# Tuning a nanobody against a Bdellovibrionales HPt domain

The surface this nanobody covers, on an HPt domain-containing protein from Bdellovibrionales, is mostly helical. The target's N-terminal helix presents a row of leucines followed by glutamates, and a neighboring helix ends in a threonine and a tyrosine.

Target sequence: MSLDDLLKQLQKEYLEEIPSRIEGIQSHVDAKNMDALKEDFHKMKGTGKTYGIPEITELGEKMESLFLACPAQGLSRVNEALAILSRIHDSRTQGQAYMIHEDSRFMEIQKAS

Starting nanobody: QVQLVESGGGLVQAGGSLRLSCAASGAPFGLLGMTWFRQAPGKEREFVAAVAGPRDRTTYLPSVKGRFTISRDNAKNTVYLQMSSLKPEDTAVYYCGGVLSVEDWLDQDYYYWGQGTQVTVSS

Here is the predicted structure of the unmutated complex.
């Protein structure tokens, strides 16, 4: 396996875990676990750019900021964030970056953060 | 700032063993992966081994596969290169390199590099 093949495998594995990350976040929403939700988005902020998906880092950063400022406001926006994350996963699975700055849900998250 | 410090080089007889270490600091989310390169006099820097990702995926230069083992201790931010069955052609300065993201891995200009550690294998 070449170094290039290793890098491609790392990105693929990161993408393949996104559906289970969505399920985990939903479980924390159901439990109203604000600390876990903040940590979920902190991890997205810390890993998205690392694996070549900077739109995940942008989403994670804005959502983490909402939870740090006002957990109730963060919680009210999580379903929108999950919908965006699902679109990112679908677009990147097809080999294309998601145009997150054209997503009206993301624009509202930015204004609130 | 990200800093990498290699150690463990030295002089060894053919057939011998050495363990190189590379300690990383200054990367708050950690490095994506760690890579060993080597450079013999008058030659270009040559990839040796890499370890990366949360499952410590590895890859090796074919000529060292089976003789060298790369591993990582994420709690210590340290990567190791265990070298066995050393040959005179393994003589080189060994460099530890790291990157923050997959996009940086393709361009050595974005690597954080250690100072290098000399390995000399005598016949």
């Amino acid at each position: 396996m070449s170094l290039d093949d290793l890098l491609k495998q790392l990105q693929k594995e990161y993408l393949e875990e996104i559906p289970s990350r969505i399920e985990g976040i939903q479980s924390h929403v159901d439990a109203k676990n604000m600390d876990a939700l903040k940590e979920d988005f902190h991890k997205m902020k810390g890993t998205g750019k690392t694996y070549g998906i900077p739109e995940i880092t942008e989403l994670g950063e804005k959502m983490e900021s909402l939870f740090l400022a006002c957990p109730a406001q963060g919680l009210s926006r999580v379903n929108e964030a999950l919908a965006i994350l699902s679109r990112i996963h679908d677009s990147r699975t097809q080999g294309q970056a998601y145009m997150i700055h054209e997503d009206s849900r993301f624009m509202e998250i930015q204004k609130a953060s | 700032q990200v800093q990498l410090v290699e150690s463990g080089g030295g002089l060894v007889q053919a057939g011998g063993s050495l363990r190189l270490s590379c300690a990383a600091s200054g990367a708050p989310f950690g490095l994506l992966g760690m890579t060993w390169f080597r450079q013999a006099p008058g030659k270009e820097r040559e990839f040796v081994a890499a370890v990366a990702g949360p499952r410590d995926r590895t890859t090796y230069l074919p000529s060292v596969k089976g003789r060298f083992t790369i591993s990582r201790d994420n709690a210590k931010n340290t990567v190791y290169l265990q070298m066995s069955s050393l040959k005179p052609e393994d003589t080189a300065v060994y460099y530890c390199g790291g990157v923050l993201s997959v996009e940086d891995w393709l361009d050595q200009d974005y690597y954080y590099w250690g100072q290098g550690t000399q390995v000399t294998v005598s016949s």

All the complexes here are computer models, so every binding outcome is a prediction rather than a measurement. Mutations are always in the nanobody, and each design is built from and compared with the parent, meaning the best design so far.

## 1. L32F

L32 in CDR1 rests against the target's L10, T50 and Y51. Changing it to phenylalanine is predicted to diminish binding. No reliable pose emerges, but a rigid ring may be too bulky for this spot between helices. The starting nanobody remains the parent.

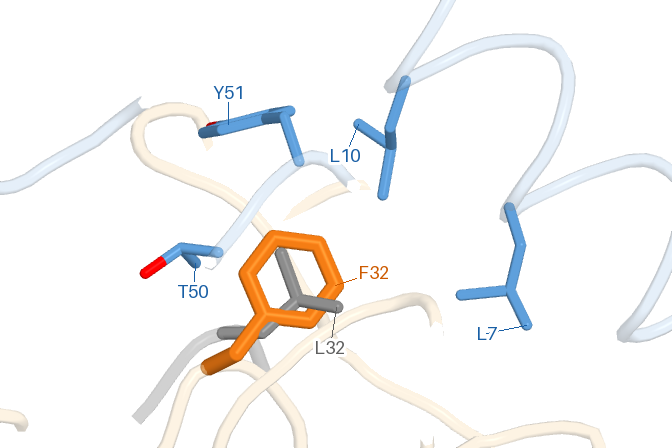
L32F near target L7, L10, T50 and Y51, with the old side chain gray, the new one orange and target residues blue. Only one of the repeated predictions is pictured each time, with dashes for its possible hydrogen bonds; only those that persist from model to model count as bonds in the text.

## 2. S101T

This mutation adds a methyl group to CDR3's S101, which lies against target T50. Computed binding is essentially unchanged, and the parent stays. Threonine keeps that contact and also reaches target K49, without evident benefit.

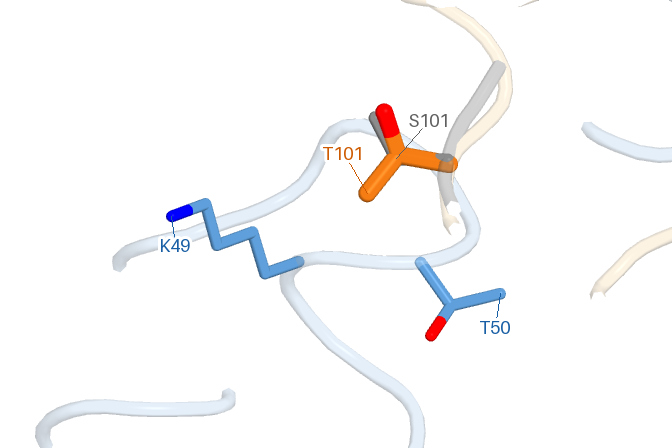
S101T beside target K49 and T50.

## 3. F29E

F29 in CDR1, which covers target H42 and G46, becomes glutamate. The predicted effect is neutral, so the mutation is not kept. Glutamate only grazes target G46, suggesting that the ring's contacts are worth little.

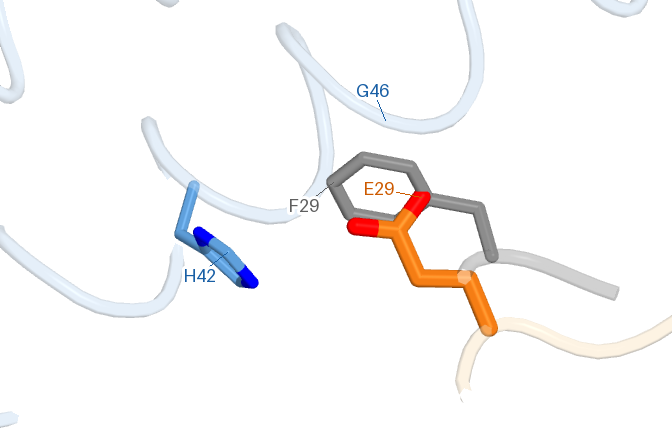
F29E with target H42 and G46.

## 4. F29K

The same phenylalanine over target H42 and G46 now becomes lysine. Predicted binding again holds level, and the parent is unchanged. Lysine finds no lasting partner. With either charge tolerated, position 29 looks peripheral.

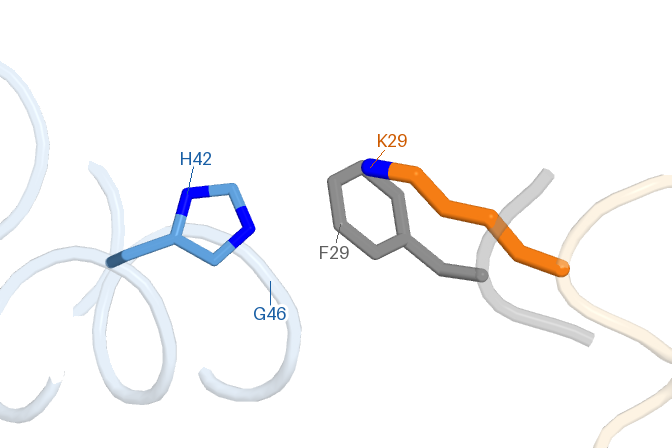
F29K with target H42 and G46.

## 5. R57G and E103M

R57 in CDR2 leans on target L6 and forms a salt bridge with target E13, while E103 in CDR3 just brushes target G52. With glycine and methionine in their places, computed binding goes down sharply. The complex cannot be modeled with confidence. Losing the salt bridge is a plausible cost, though the two mutations are not separated here.

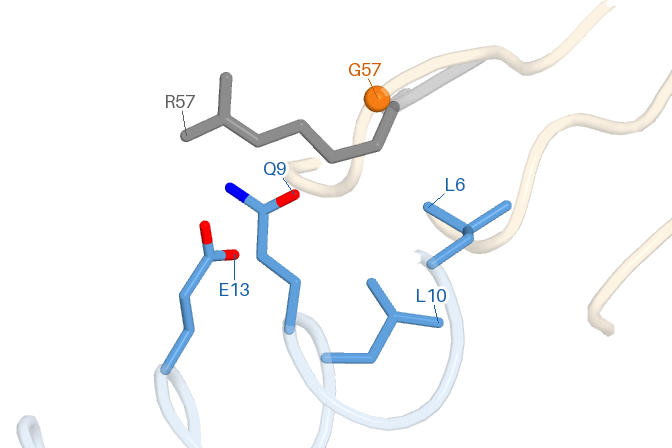
R57G, laid onto the parent's pose, with target L6, Q9, L10 and E13.

## 6. G53E and V102F

G53 in CDR2 lightly touches target L10 and Y51. V102 in CDR3 nestles among target L7, Q11 and Y51, and its backbone hydrogen-bonds to that of target T50. Enlarging both has a negative predicted effect. There is no dependable pose to inspect, but either side chain could crowd the interface.

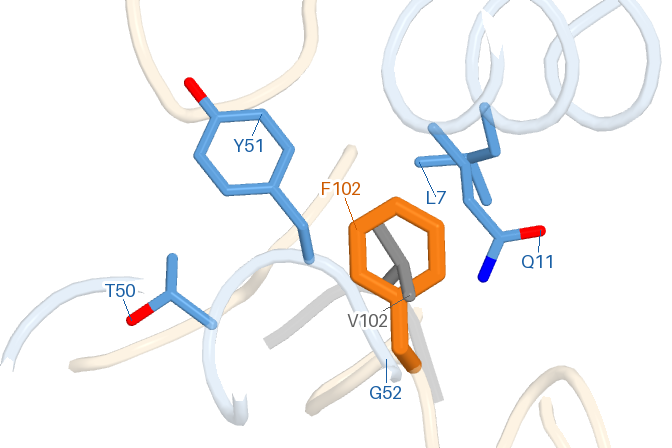
V102F among target L7, Q11, T50, Y51 and G52.

## 7. L32Y and R57Q

Tyrosine replaces the leucine against target L10, T50 and Y51, and glutamine replaces the arginine against target L6 and E13. This design is predicted to bind far more weakly. Its placement is uncertain, and both the added ring and the lost charge may contribute.

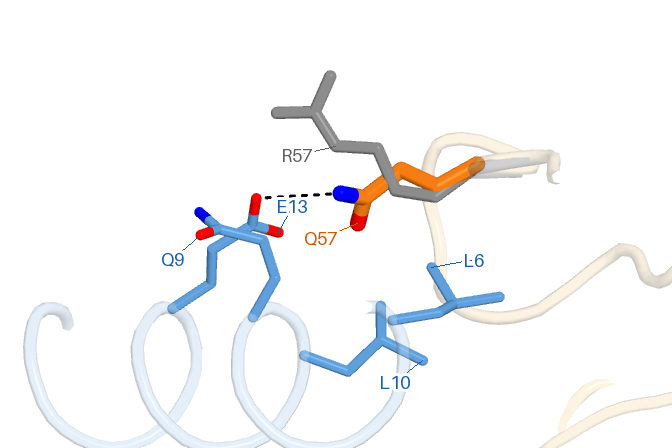
R57Q near target L6, Q9, L10 and E13.

## 8. R57S

Here R57, the partner of target L6 and E13, is mutated alone. Serine is predicted to diminish binding. Although the pose is unresolved, this isolates the arginine's value, which probably comes from its long reach and positive charge.

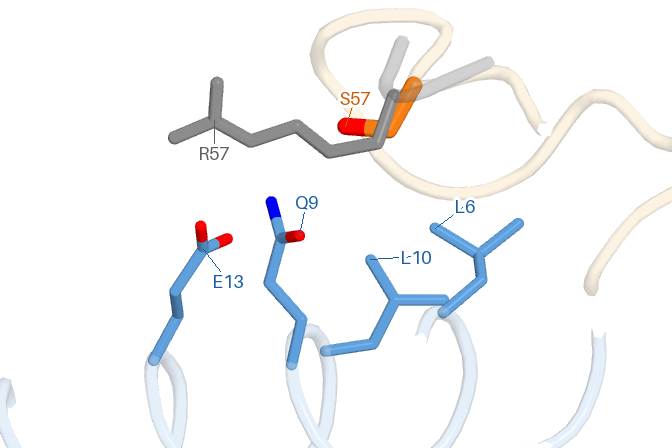
R57S near target L6, Q9, L10 and E13.

## 9. W105L

W105 in CDR3 lies across target L3, L6 and L7. Swapping it for leucine is predicted to boost binding greatly, and this design becomes the parent.

Leucine retains target L6 and L7 but gives up L3. Elsewhere, binder T59 gains target S2 and binder V102 gains target L10, while binder F29 leaves target H42 and G46 and binder R57 leaves target L6. A smaller aliphatic side chain probably meshes better with the leucine row, letting neighboring residues settle against the helix.

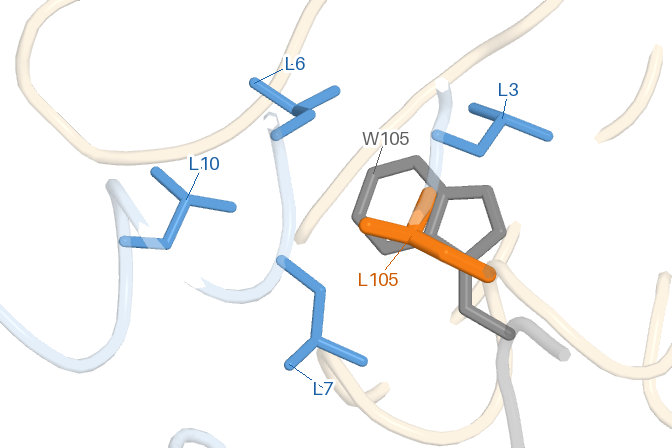
W105L against target L3, L6, L7 and L10.

## 10. T59R and E103K

In the new parent, CDR2's T59 hydrogen-bonds to the backbone of target M1 and contacts target M1, S2, L3 and L6. Binder E103 rests on target G52. Making both positions basic has a strongly negative predicted effect.

Arginine keeps target L6 and hydrogen-bonds to target Q9 but releases the N-terminus. Lysine makes no stable contact, and binder V102 loses target L10. The compact threonine may suit the start of the helix better, though the charge reversal at 103 could also matter.

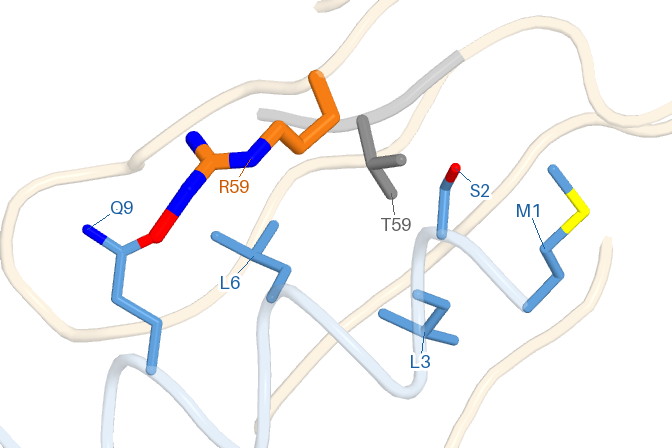
T59R with target M1, S2, L3, L6 and Q9.

## 11. R57W and E103Y

Aromatics replace R57, which now lies along target Q9 and L10 while pairing with E13, and E103, which touches target G52. Computed binding goes down steeply.

Tryptophan meets target L6, Q9 and E13, with a hydrogen bond to E13. Tyrosine meets target L7 and G52 and hydrogen-bonds to Q11. These gains may fail to repay the lost salt bridge and binder T59's lost packing against target S2 and L3.

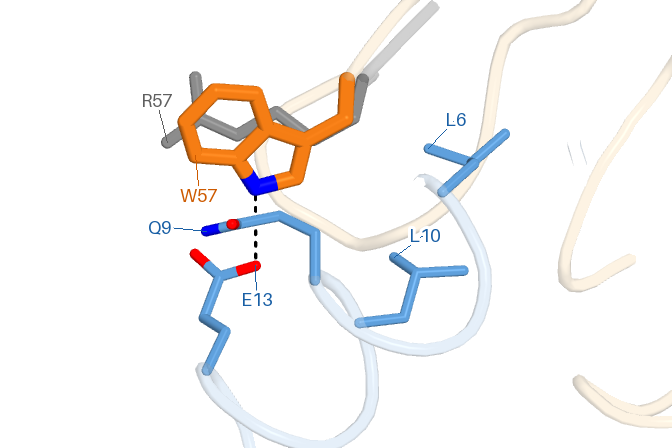
R57W with target L6, Q9, L10 and E13.

## 12. A52I and Y111R

A52 in CDR2 skims target L6 and L10, and Y111 in CDR3 skims target L3. With isoleucine and arginine there, the nanobody is predicted to bind much more weakly. No trustworthy pose results, so crowding at 52 and a charge near the leucines are only possible explanations.

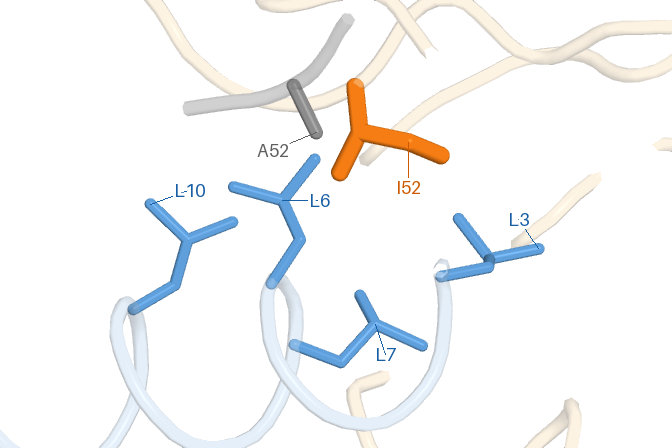
A52I facing target L3, L6, L7 and L10.

## 13. F29G and S101T

F29 has no persistent target contact in this parent, and S101 sits against target T50. The predicted effect of glycine and threonine together is positive, and both join W105L in the parent.

G29 stays clear of the target and T101 still touches target T50, so the contacts do not explain the gain. S101T alone is neutral in the starting nanobody, and neither mutation is tested singly in this background, so the credit stays with the pair.

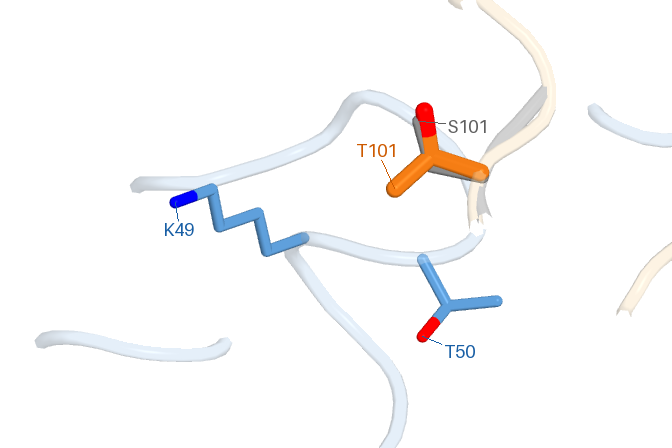
S101T next to target K49 and T50.

## 14. T101I

The new threonine against target T50 becomes isoleucine, which is also branched but has no hydroxyl. This is predicted to diminish binding severely. The contact with target T50 persists, leaving no obvious structural cause. The position may need a small or polar side chain.

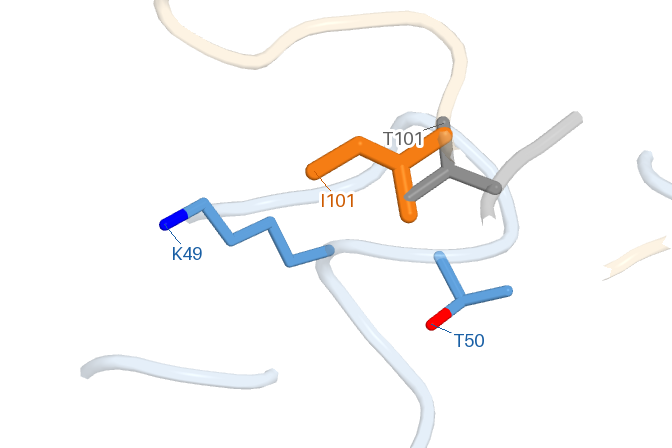
T101I next to target K49 and T50.

## 15. R55P and E103K

Proline replaces CDR2's R55, which forms a salt bridge with target E17, and lysine replaces E103 beside target G52. Computed binding goes down.

Neither new residue holds on to the target, and the pose shifts: binder L32 gains target L7 and L10, while binder T59 loses its packing against target M1. The missing salt bridge, proline's backbone constraint or the reversed charge could each be responsible.

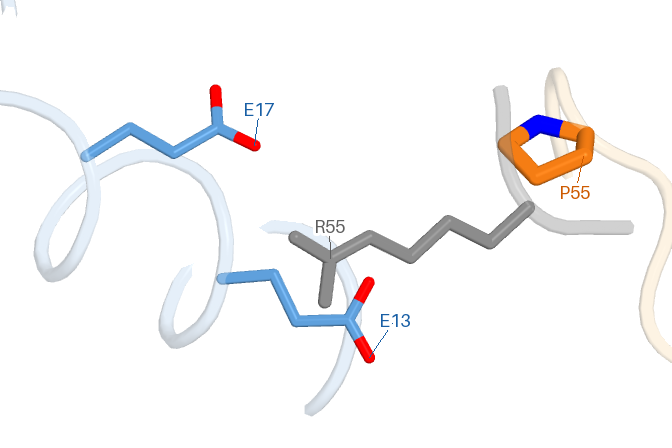
R55P near target E13 and E17.

## 16. L105Y

L105, in contact with target L6 and L7, becomes tyrosine. The design is predicted to bind far more weakly. Tyrosine touches target L3, D4 and L7 and hydrogen-bonds to D4, but abandons L6. Binder F47 and T59 also lose target L3. As with tryptophan, a ring seems to fit this surface less well than leucine, even with an added hydrogen bond.

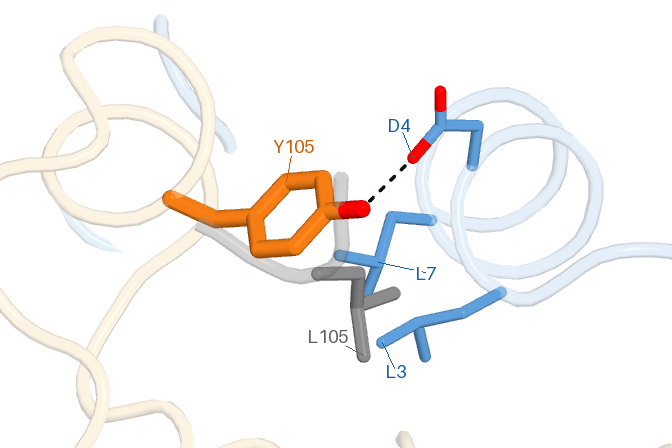
L105Y with target L3, D4 and L7, the parent laid onto the new pose.

## 17. R57F and V102G

R57 engages target Q9, L10 and E13, while V102 sits among target L7, L10, Q11 and Y51 and bonds to the T50 backbone. For phenylalanine and glycine in their places, the predicted effect is strongly negative. The model settles on no clear arrangement. Removing both a salt bridge and a hydrophobic anchor is a likely cause.

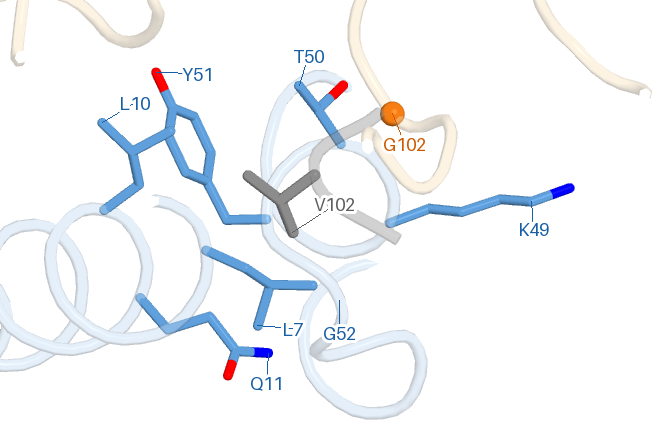
V102G, laid onto the parent's pose, with target L7, L10, Q11, K49, T50, Y51 and G52.

## 18. T101L and V102F

Two CDR3 neighbors grow: T101 on target T50, and V102 between the target's leucine row and Y51. Computed binding goes down by a wide margin.

Leucine still touches target T50. Phenylalanine preserves the backbone hydrogen bond and adds target K8 and G52 but loses L10, and binder L32 comes off target T50. Excess bulk at either position would fit the results of designs 6 and 14.

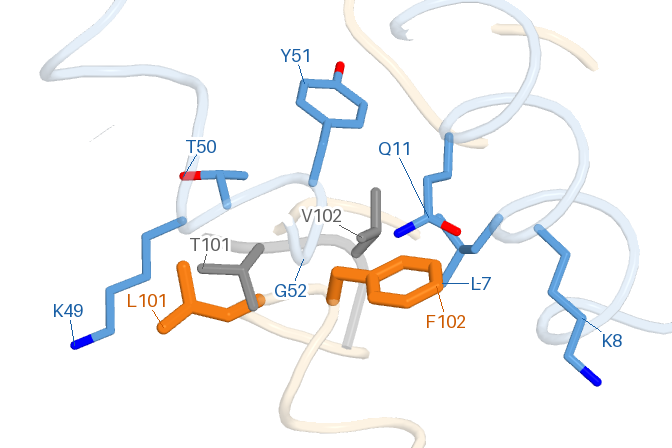
V102F and T101L with target L7, K8, Q11, K49, T50, Y51 and G52.

## 19. T101I and L105F

Isoleucine replaces T101 against target T50, and phenylalanine replaces L105 against target L6 and L7. Together they are predicted to diminish binding greatly.

The nanobody shifts, leaving I101 scarcely touching target T50 and F105 on target L7 alone, while binder V102 loses target L7 and L10. T101I is already costly by itself, so the ring's share is unclear.

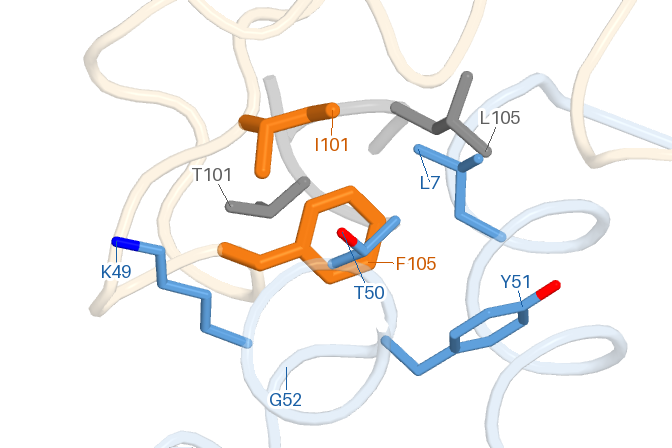
L105F and T101I with target L7, K49, T50, Y51 and G52, the parent laid onto the new pose.

## What this target wants from a binder

The best overall is design 13, carrying F29G, S101T and W105L. It has a confidently modeled interface and is predicted to bind much more tightly than the starting nanobody.

Final sequence: QVQLVESGGGLVQAGGSLRLSCAASGAPGGLLGMTWFRQAPGKEREFVAAVAGPRDRTTYLPSVKGRFTISRDNAKNTVYLQMSSLKPEDTAVYYCGGVLTVEDLLDQDYYYWGQGTQVTVSS

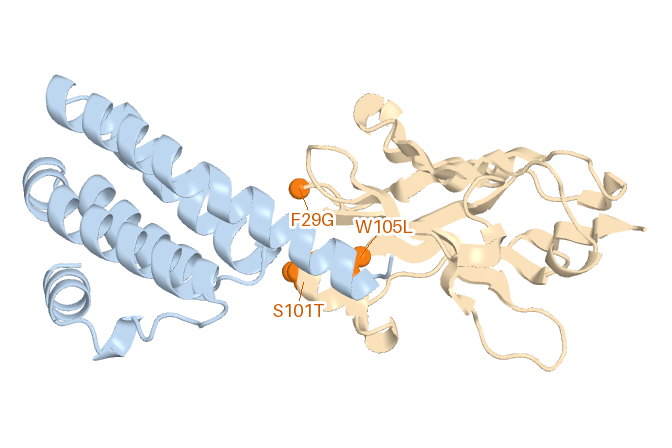
The final complex, with the target pale blue, the nanobody pale orange and side chains that differ from the start as orange spheres.

The predictions favor modest aliphatic side chains at the center: binder V102, L105 and L106 along the target's leucine row, and binder L32 against target T50 and Y51. Leucine at 105 has the clearest support. Binder L106 and framework F47 both contact target L3, but neither is tested.

Around that center, they favor a small hydroxyl-bearing residue at binder position 101 and arginine at 57, facing target E13. Binder R55, paired with target E17, and binder T59, holding the target's N-terminus, also look worth keeping, as does binder E103, though these are only changed in double mutants. Position 29 tolerates very different residues.

The models disfavor aromatic rings at 32 and 105, larger hydrophobic residues at 101 and probably 102, and loss of the arginine at 57. On this surface, extra contacts from a bigger side chain often come with weaker predicted binding.